# Side-chain swaps in a nanobody designed against a NIPSNAP protein

The target was a NIPSNAP domain-containing protein from Bacillales, possibly a single domain of it: MVYRVRTYEIIPDVLPQFNHFFHEYLLPNQIRFGAVLIGRWVNMGRTKITAIWKYESMDHLKQIEKSIKETSLHQIAQSYRKTIEPLFISTHEEYWNMTGSYNGEGDVK

The starting nanobody was: QVQLVESGGGLVQAGGSLRLSCAASGSPISGYFVGWYRQAPGKQRELVAAILIDGIIIYADSVKGRFTLSRDNAKNTVYLQMNSLKPEDTAVYYCNVARYAEYWGQGTQVTVSS

The site was largely helical. One target segment presented Glu24, Tyr25, Pro28, Ile31 and Arg32, and another Ser72, Leu73, Gln75, Ile76 and Tyr80. The nanobody met them with its three CDR loops and nearby framework. Numbering is sequential along each chain and follows no antibody scheme.

Nothing was measured in the laboratory: all structures and outcomes were computational predictions. Each step altered the incumbent, the best design so far, and was compared with it.

## Step 1: Arg99Phe

Arg99, in CDR3, formed a salt bridge with target Glu24 and lay against Pro28. Phenylalanine was predicted to bind far worse, and the starting design stayed. No reliable complex emerged, perhaps because the swap left Glu24 without a polar partner in this background.

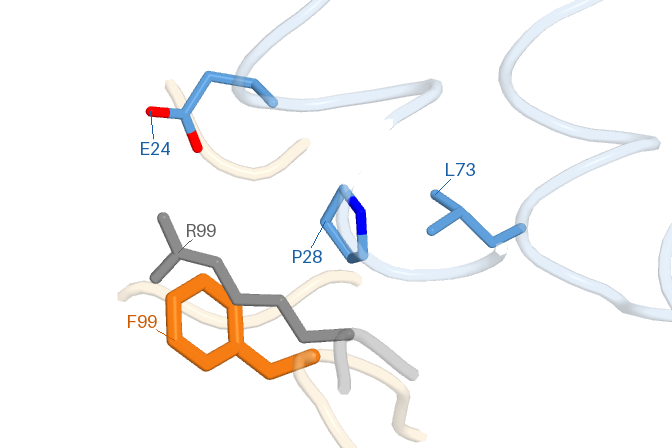
Arg99Phe, overlaid on the earlier pose near Glu24, Pro28 and Leu73, with the old side chain gray, the new one orange and target residues blue. Throughout, dashed lines are the polar contacts of just the one model drawn; the description keeps to bonds found in a majority of the models.

## Step 2: Phe33His

Phe33, in CDR1, rested against target Glu24, Tyr25, Leu73 and Ile76. Histidine was predicted to boost binding and was carried forward. It retained Tyr25 and Leu73 and hydrogen-bonded to the Glu24 backbone, suggesting that a polar ring suited this partly polar surface. In CDR2, Asp54 gained a hydrogen bond to target His20 and Ile56 reached Tyr80, although Ala50 left Ile76.

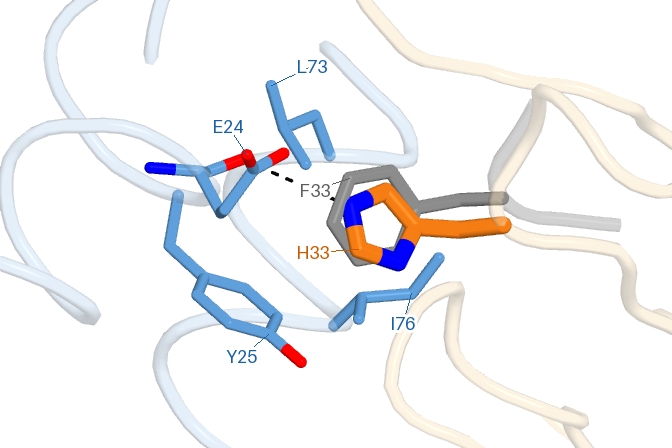
Phe33His with target Glu24, Tyr25, Leu73 and Ile76.

## Step 3: Ile53Val

Ile53, in CDR2, leaned on target Glu24. The shorter valine was predicted to be tolerated, without gain, and was not kept. It only grazed Glu24, so this greasy contact with an acid probably contributed little.

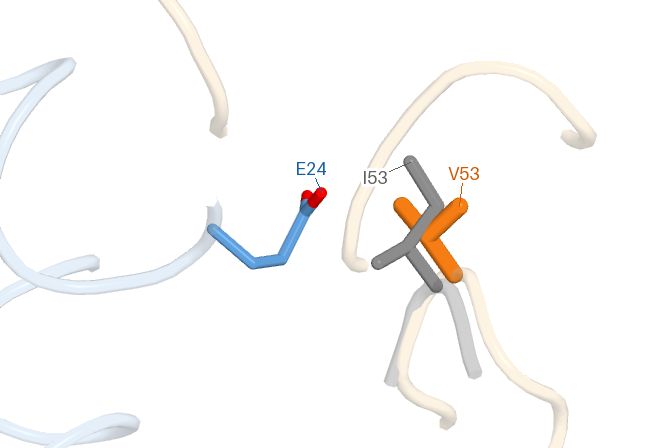
Ile53Val beside target Glu24.

## Step 4: Ala101Tyr

Ala101, in CDR3, just brushed target Arg32. Tyrosine left predicted binding about the same, and alanine stayed. The ring made no lasting target contact, which probably explains why its bulk mattered little.

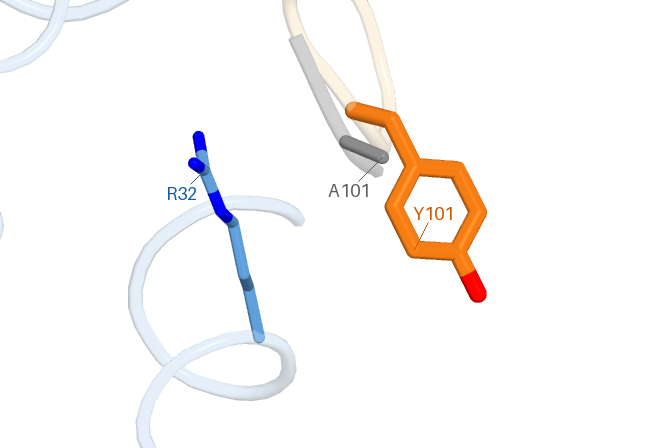
Ala101Tyr near target Arg32.

## Step 5: Glu102Tyr

Glu102, in CDR3, formed a salt bridge with target Arg32 and hydrogen bonds to the backbone and side chain of Ser72. The swap was predicted to be severely damaging and was dropped. The variant had no dependable pose; a neutral ring presumably could not replace a carboxylate linking both target segments.

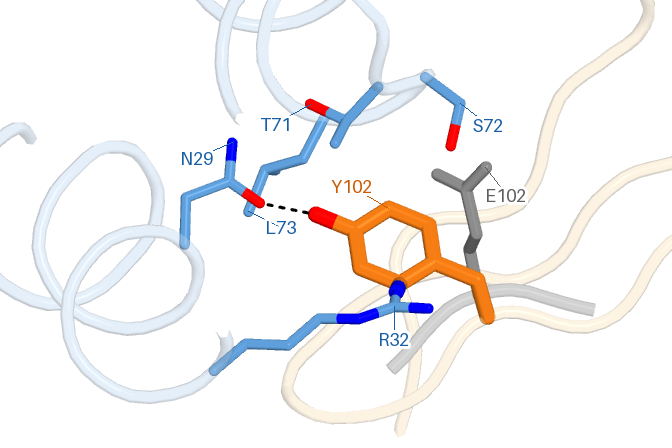
Glu102Tyr with target Asn29, Arg32, Thr71, Ser72 and Leu73.

## Step 6: Arg99His

The incumbent's Arg99 was still paired with target Glu24. With histidine, the design was predicted to bind better and became the incumbent. His99 hydrogen-bonded to Glu24 and packed against both it and Pro28, while binder His33 reached Ile76. A compact ring apparently offered a closer fit while still giving the acid a partner.

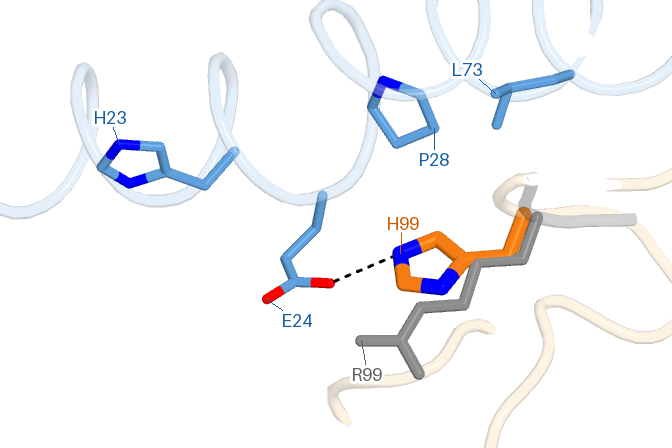
Arg99His with target His23, Glu24, Pro28 and Leu73.

## Step 7: Leu52Ile, Asp54Met and Ala98Pro

In CDR2, Leu52 touched target Tyr25 and Tyr80, and Asp54 hydrogen-bonded to His20 and Tyr25; in CDR3, Ala98 touched Leu73. Together the swaps were predicted to diminish binding sharply and were discarded. Ile52 kept only Tyr80, Met54 made no steady contact, and Pro98 spread across Ser72, Leu73 and Ile76. Binder His33 also lost its bond to the Glu24 backbone. The extra packing may not have repaid the lost hydrogen bonds, though no swap could be blamed individually.

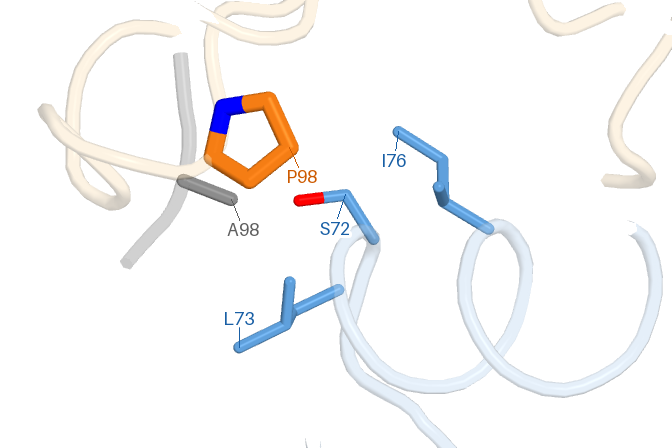
Ala98Pro with target Ser72, Leu73 and Ile76.

## Step 8: His33Leu, Leu52Phe and His99Lys

Both histidines hydrogen-bonded to target Glu24, and Leu52 lay against Tyr25 and Tyr80. This variant was predicted to bind much worse and was set aside. No convincing complex was found. Losing both polar rings was a plausible cause, but so was crowding by Phe52.

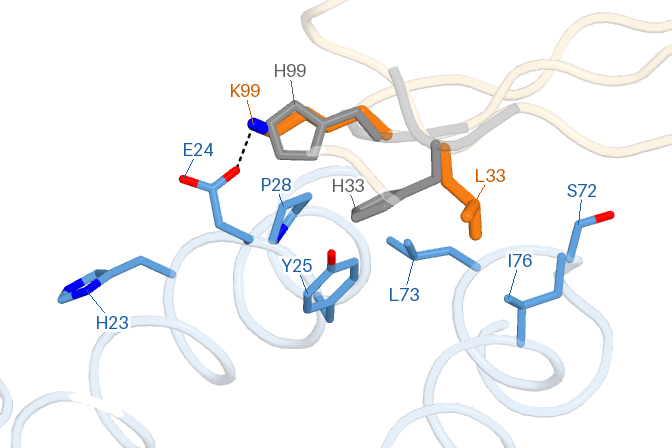
His33Leu and His99Lys with target Glu24, Tyr25, Pro28, Leu73 and their neighbours.

## Step 9: His33Tyr, Asp54Asn and Tyr100Val

His33 bonded to the backbone of target Glu24, Asp54 bonded to His20 and Tyr25, and Tyr100, in CDR3, covered Pro28 and Ile31. The combination was predicted to be highly damaging, so the incumbent stood. Its placement on the target was uncertain. Tyrosine may have been too long at 33, or valine too small at 100.

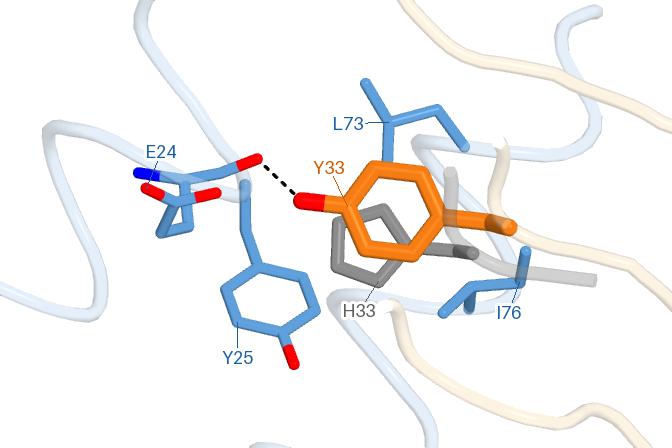
His33Tyr with target Glu24, Tyr25, Leu73 and Ile76.

## Step 10: Ala98Arg

The methyl group of Ala98 sat against target Leu73. Arginine was predicted to diminish binding greatly and was rejected. It gave no trustworthy pose, probably because a long, charged chain fitted poorly against this hydrophobic spot.

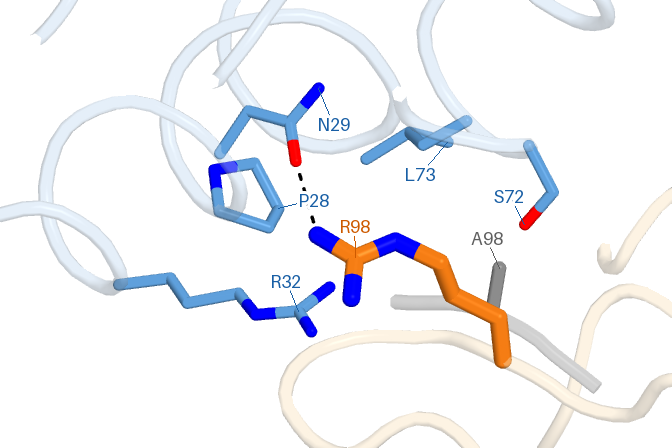
Ala98Arg with target Pro28, Asn29, Arg32, Ser72 and Leu73.

## Step 11: Glu102His

Glu102 still held target Arg32 and Ser72. With histidine there, the nanobody was predicted to bind far worse, and glutamate remained. His102 hydrogen-bonded to Arg32 and touched Thr71 and Leu73, but the salt bridge and the Ser72 bonds were gone. Taken with the tyrosine result, this suggested a need for the carboxylate itself.

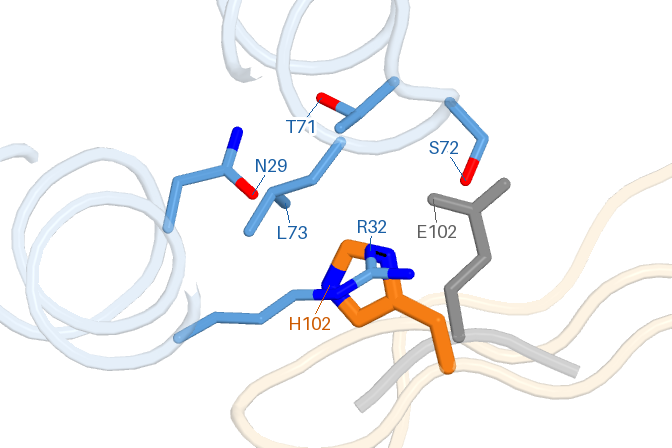
Glu102His with target Asn29, Arg32, Thr71, Ser72 and Leu73.

## Step 12: Leu52Glu, Ile56Val and Asn96Lys

Leu52 and Ile56 both met target Tyr80, Leu52 also touched Tyr25, and Asn96, in CDR3, hydrogen-bonded to Ser72. The trio was predicted to be very damaging and went no further. No reliable pose resulted. Placing a charge against the tyrosines, or replacing a short partner of Ser72 with a long one, could each have contributed.

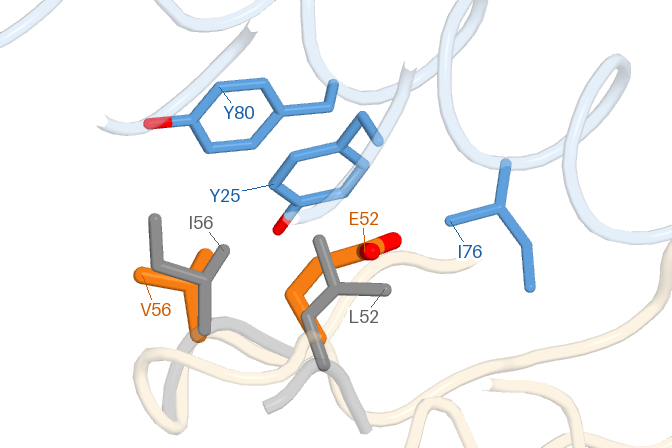
Leu52Glu and Ile56Val, overlaid on the earlier pose near target Tyr25, Ile76 and Tyr80.

## Step 13: Ile53Asp

In this incumbent, Ile53 only skimmed target Glu24. Aspartate was predicted to bind much worse and was not retained. Its negative charge lay close to that of Glu24. Since valine had been tolerated, repulsion was a likelier cause than reduced size.

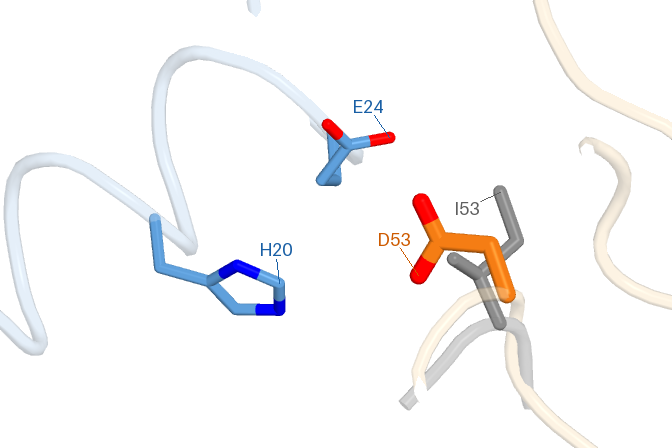
Ile53Asp with target His20 and Glu24.

## Step 14: Ile29Leu, Ile53Arg and His99Phe

Ile29, in CDR1, had no steady target contact, Ile53 grazed target Glu24, and His99 bonded to Glu24 and touched Pro28. The set was predicted to be advantageous, and all three swaps entered the incumbent. Leu29 remained uninvolved, Arg53 formed a salt bridge with Glu24, and Phe99 packed against Glu24 and Pro28. Binder His33 added another hydrogen bond to Glu24.

Phenylalanine at 99 had fared badly in step 1. It may have become acceptable because Arg53 and His33 now satisfied the acid, although the individual contributions were not separated.

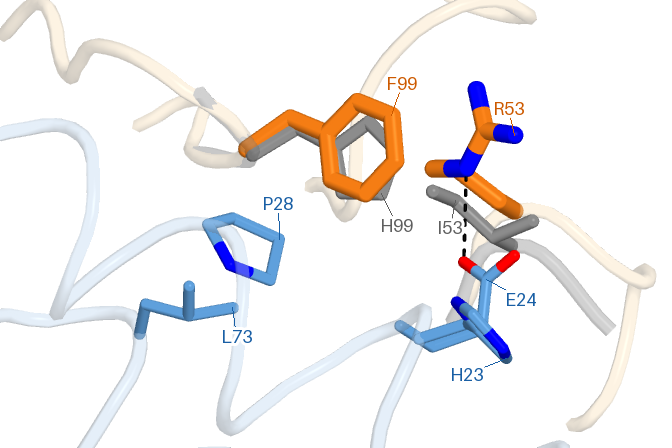
His99Phe and Ile53Arg with target His23, Glu24, Pro28 and Leu73.

## Step 15: Asp54Asn

By now Asp54 made only a glancing contact with target His20. Asparagine was predicted to be tolerated but no better, so aspartate stayed. The contact remained marginal, suggesting that the charge mattered little in this background.

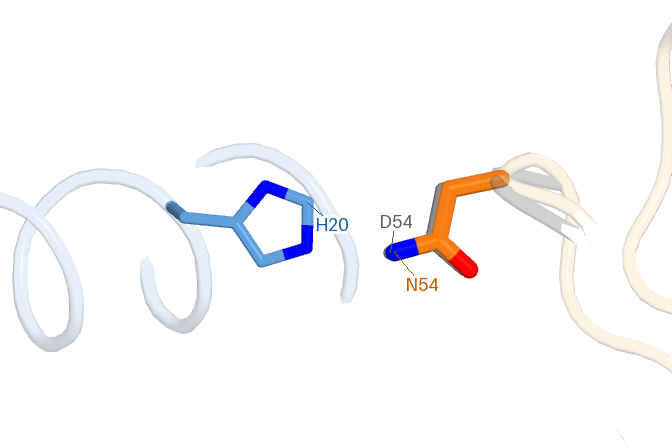
Asp54Asn beside target His20.

## Step 16: His33Phe, Phe99Arg and Tyr100Trp

His33 hydrogen-bonded to target Glu24, Phe99 lay on Glu24 and Pro28, and Tyr100 covered Pro28 and Ile31. The swaps, two of which restored starting residues, were predicted to diminish binding steeply and were dropped. Phe33 packed without hydrogen bonding, Arg99 touched only Pro28, and Trp100 kept the tyrosine's partners. Binder Ile56 and Ile58 both left Tyr80. Weaker engagement of Glu24 and Tyr80 plausibly explained the joint effect.

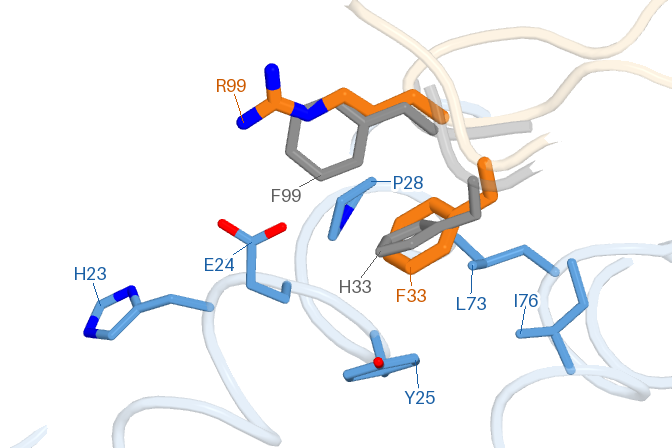
His33Phe and Phe99Arg with target Glu24, Tyr25, Pro28, Leu73 and their neighbours.

## Step 17: Leu52Phe, Asn96Gln and Tyr100Lys

Leu52 touched target Tyr80, Asn96 bonded to Ser72, and Tyr100 rested on Pro28 and Ile31. The resulting design was predicted to bind far worse and was abandoned. With no credible pose, the cause was unclear, though each swap changed the size or character of a contacting residue.

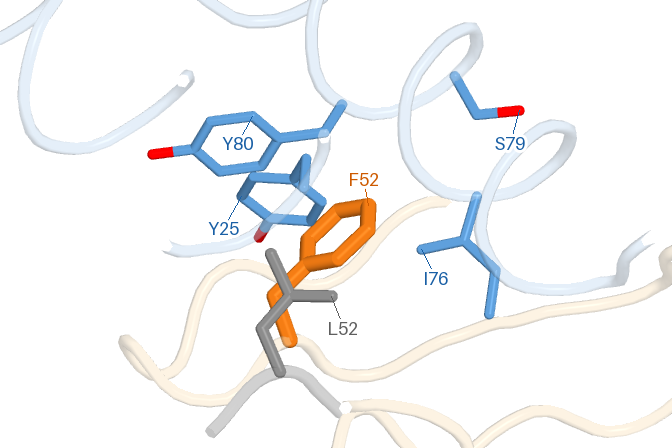
Leu52Phe with target Tyr25, Ile76, Ser79 and Tyr80.

## Step 18: Ile58Ala

Ile58, in CDR2, packed against target Ser79 and Tyr80. Truncation was predicted to diminish binding, and isoleucine was kept. Ala58 no longer held the target, and binder Ile56 lost Tyr80 too, suggesting that the two isoleucines worked as one hydrophobic patch.

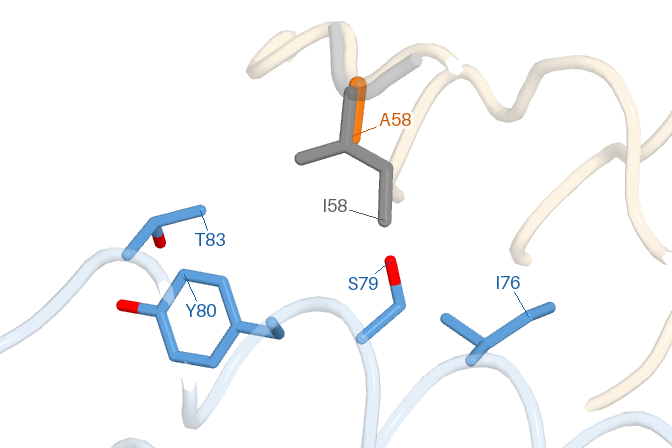
Ile58Ala with target Ile76, Ser79, Tyr80 and Thr83.

## Step 19: His33Leu, Ala98Asn and Tyr100Ile

His33 bonded to target Glu24, Ala98 touched Leu73, and Tyr100 lay over Pro28 and Ile31. These swaps were predicted to be strongly damaging, leaving the incumbent in place. No well-defined complex appeared. Lost hydrogen bonds, a polar group against Leu73 and the missing ring at 100 were all possible causes.

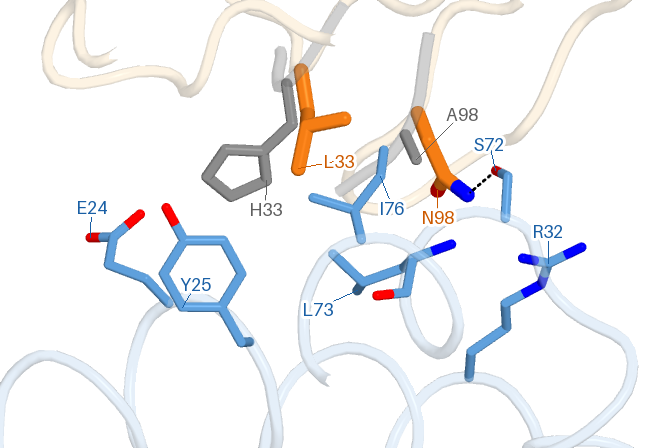
His33Leu and Ala98Asn with target Glu24, Tyr25, Leu73 and their neighbours.

## The resulting design

The best design came from step 14 and carried Ile29Leu, Phe33His, Ile53Arg and Arg99Phe relative to the start. It was predicted to bind far better than the starting nanobody, with a confidently modelled interface.

Its sequence was: QVQLVESGGGLVQAGGSLRLSCAASGSPLSGYHVGWYRQAPGKQRELVAAILRDGIIIYADSVKGRFTLSRDNAKNTVYLQMNSLKPEDTAVYYCNVAFYAEYWGQGTQVTVSS

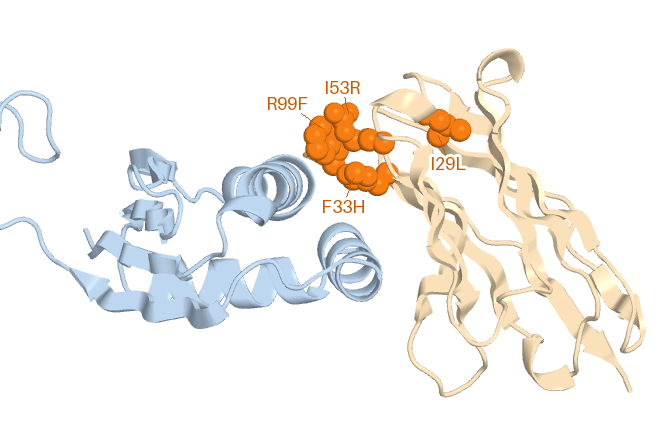
The whole final complex, with the target pale blue, the binder pale orange and side chains that differ from the start as orange spheres.

## What the predictions favored

The predictions favored complementary partners for two target charges. Glu24 was served by binder His33, a polar ring that also packed on Tyr25 and Leu73, and by the positive Arg53. Target Arg32 called for Glu102, which also bonded to Ser72 alongside binder Asn96 and Tyr37.

Around these polar contacts, the favored design placed aromatic rings at 99 and 100 over target Pro28, a small alanine at 98 against Leu73, and aliphatic side chains at 52, 56 and 58 against Tyr80. The preferences at 52, 56, 96 and 100 were less certain, having been tested only in combinations. Binder positions 54 and 101 each accepted a single swap with little effect.

The predictions argued against an acid at 53, a neutral ring at 102, arginine at 98, trimming Ile58, and phenylalanine at 99 unless target Glu24 had polar partners elsewhere.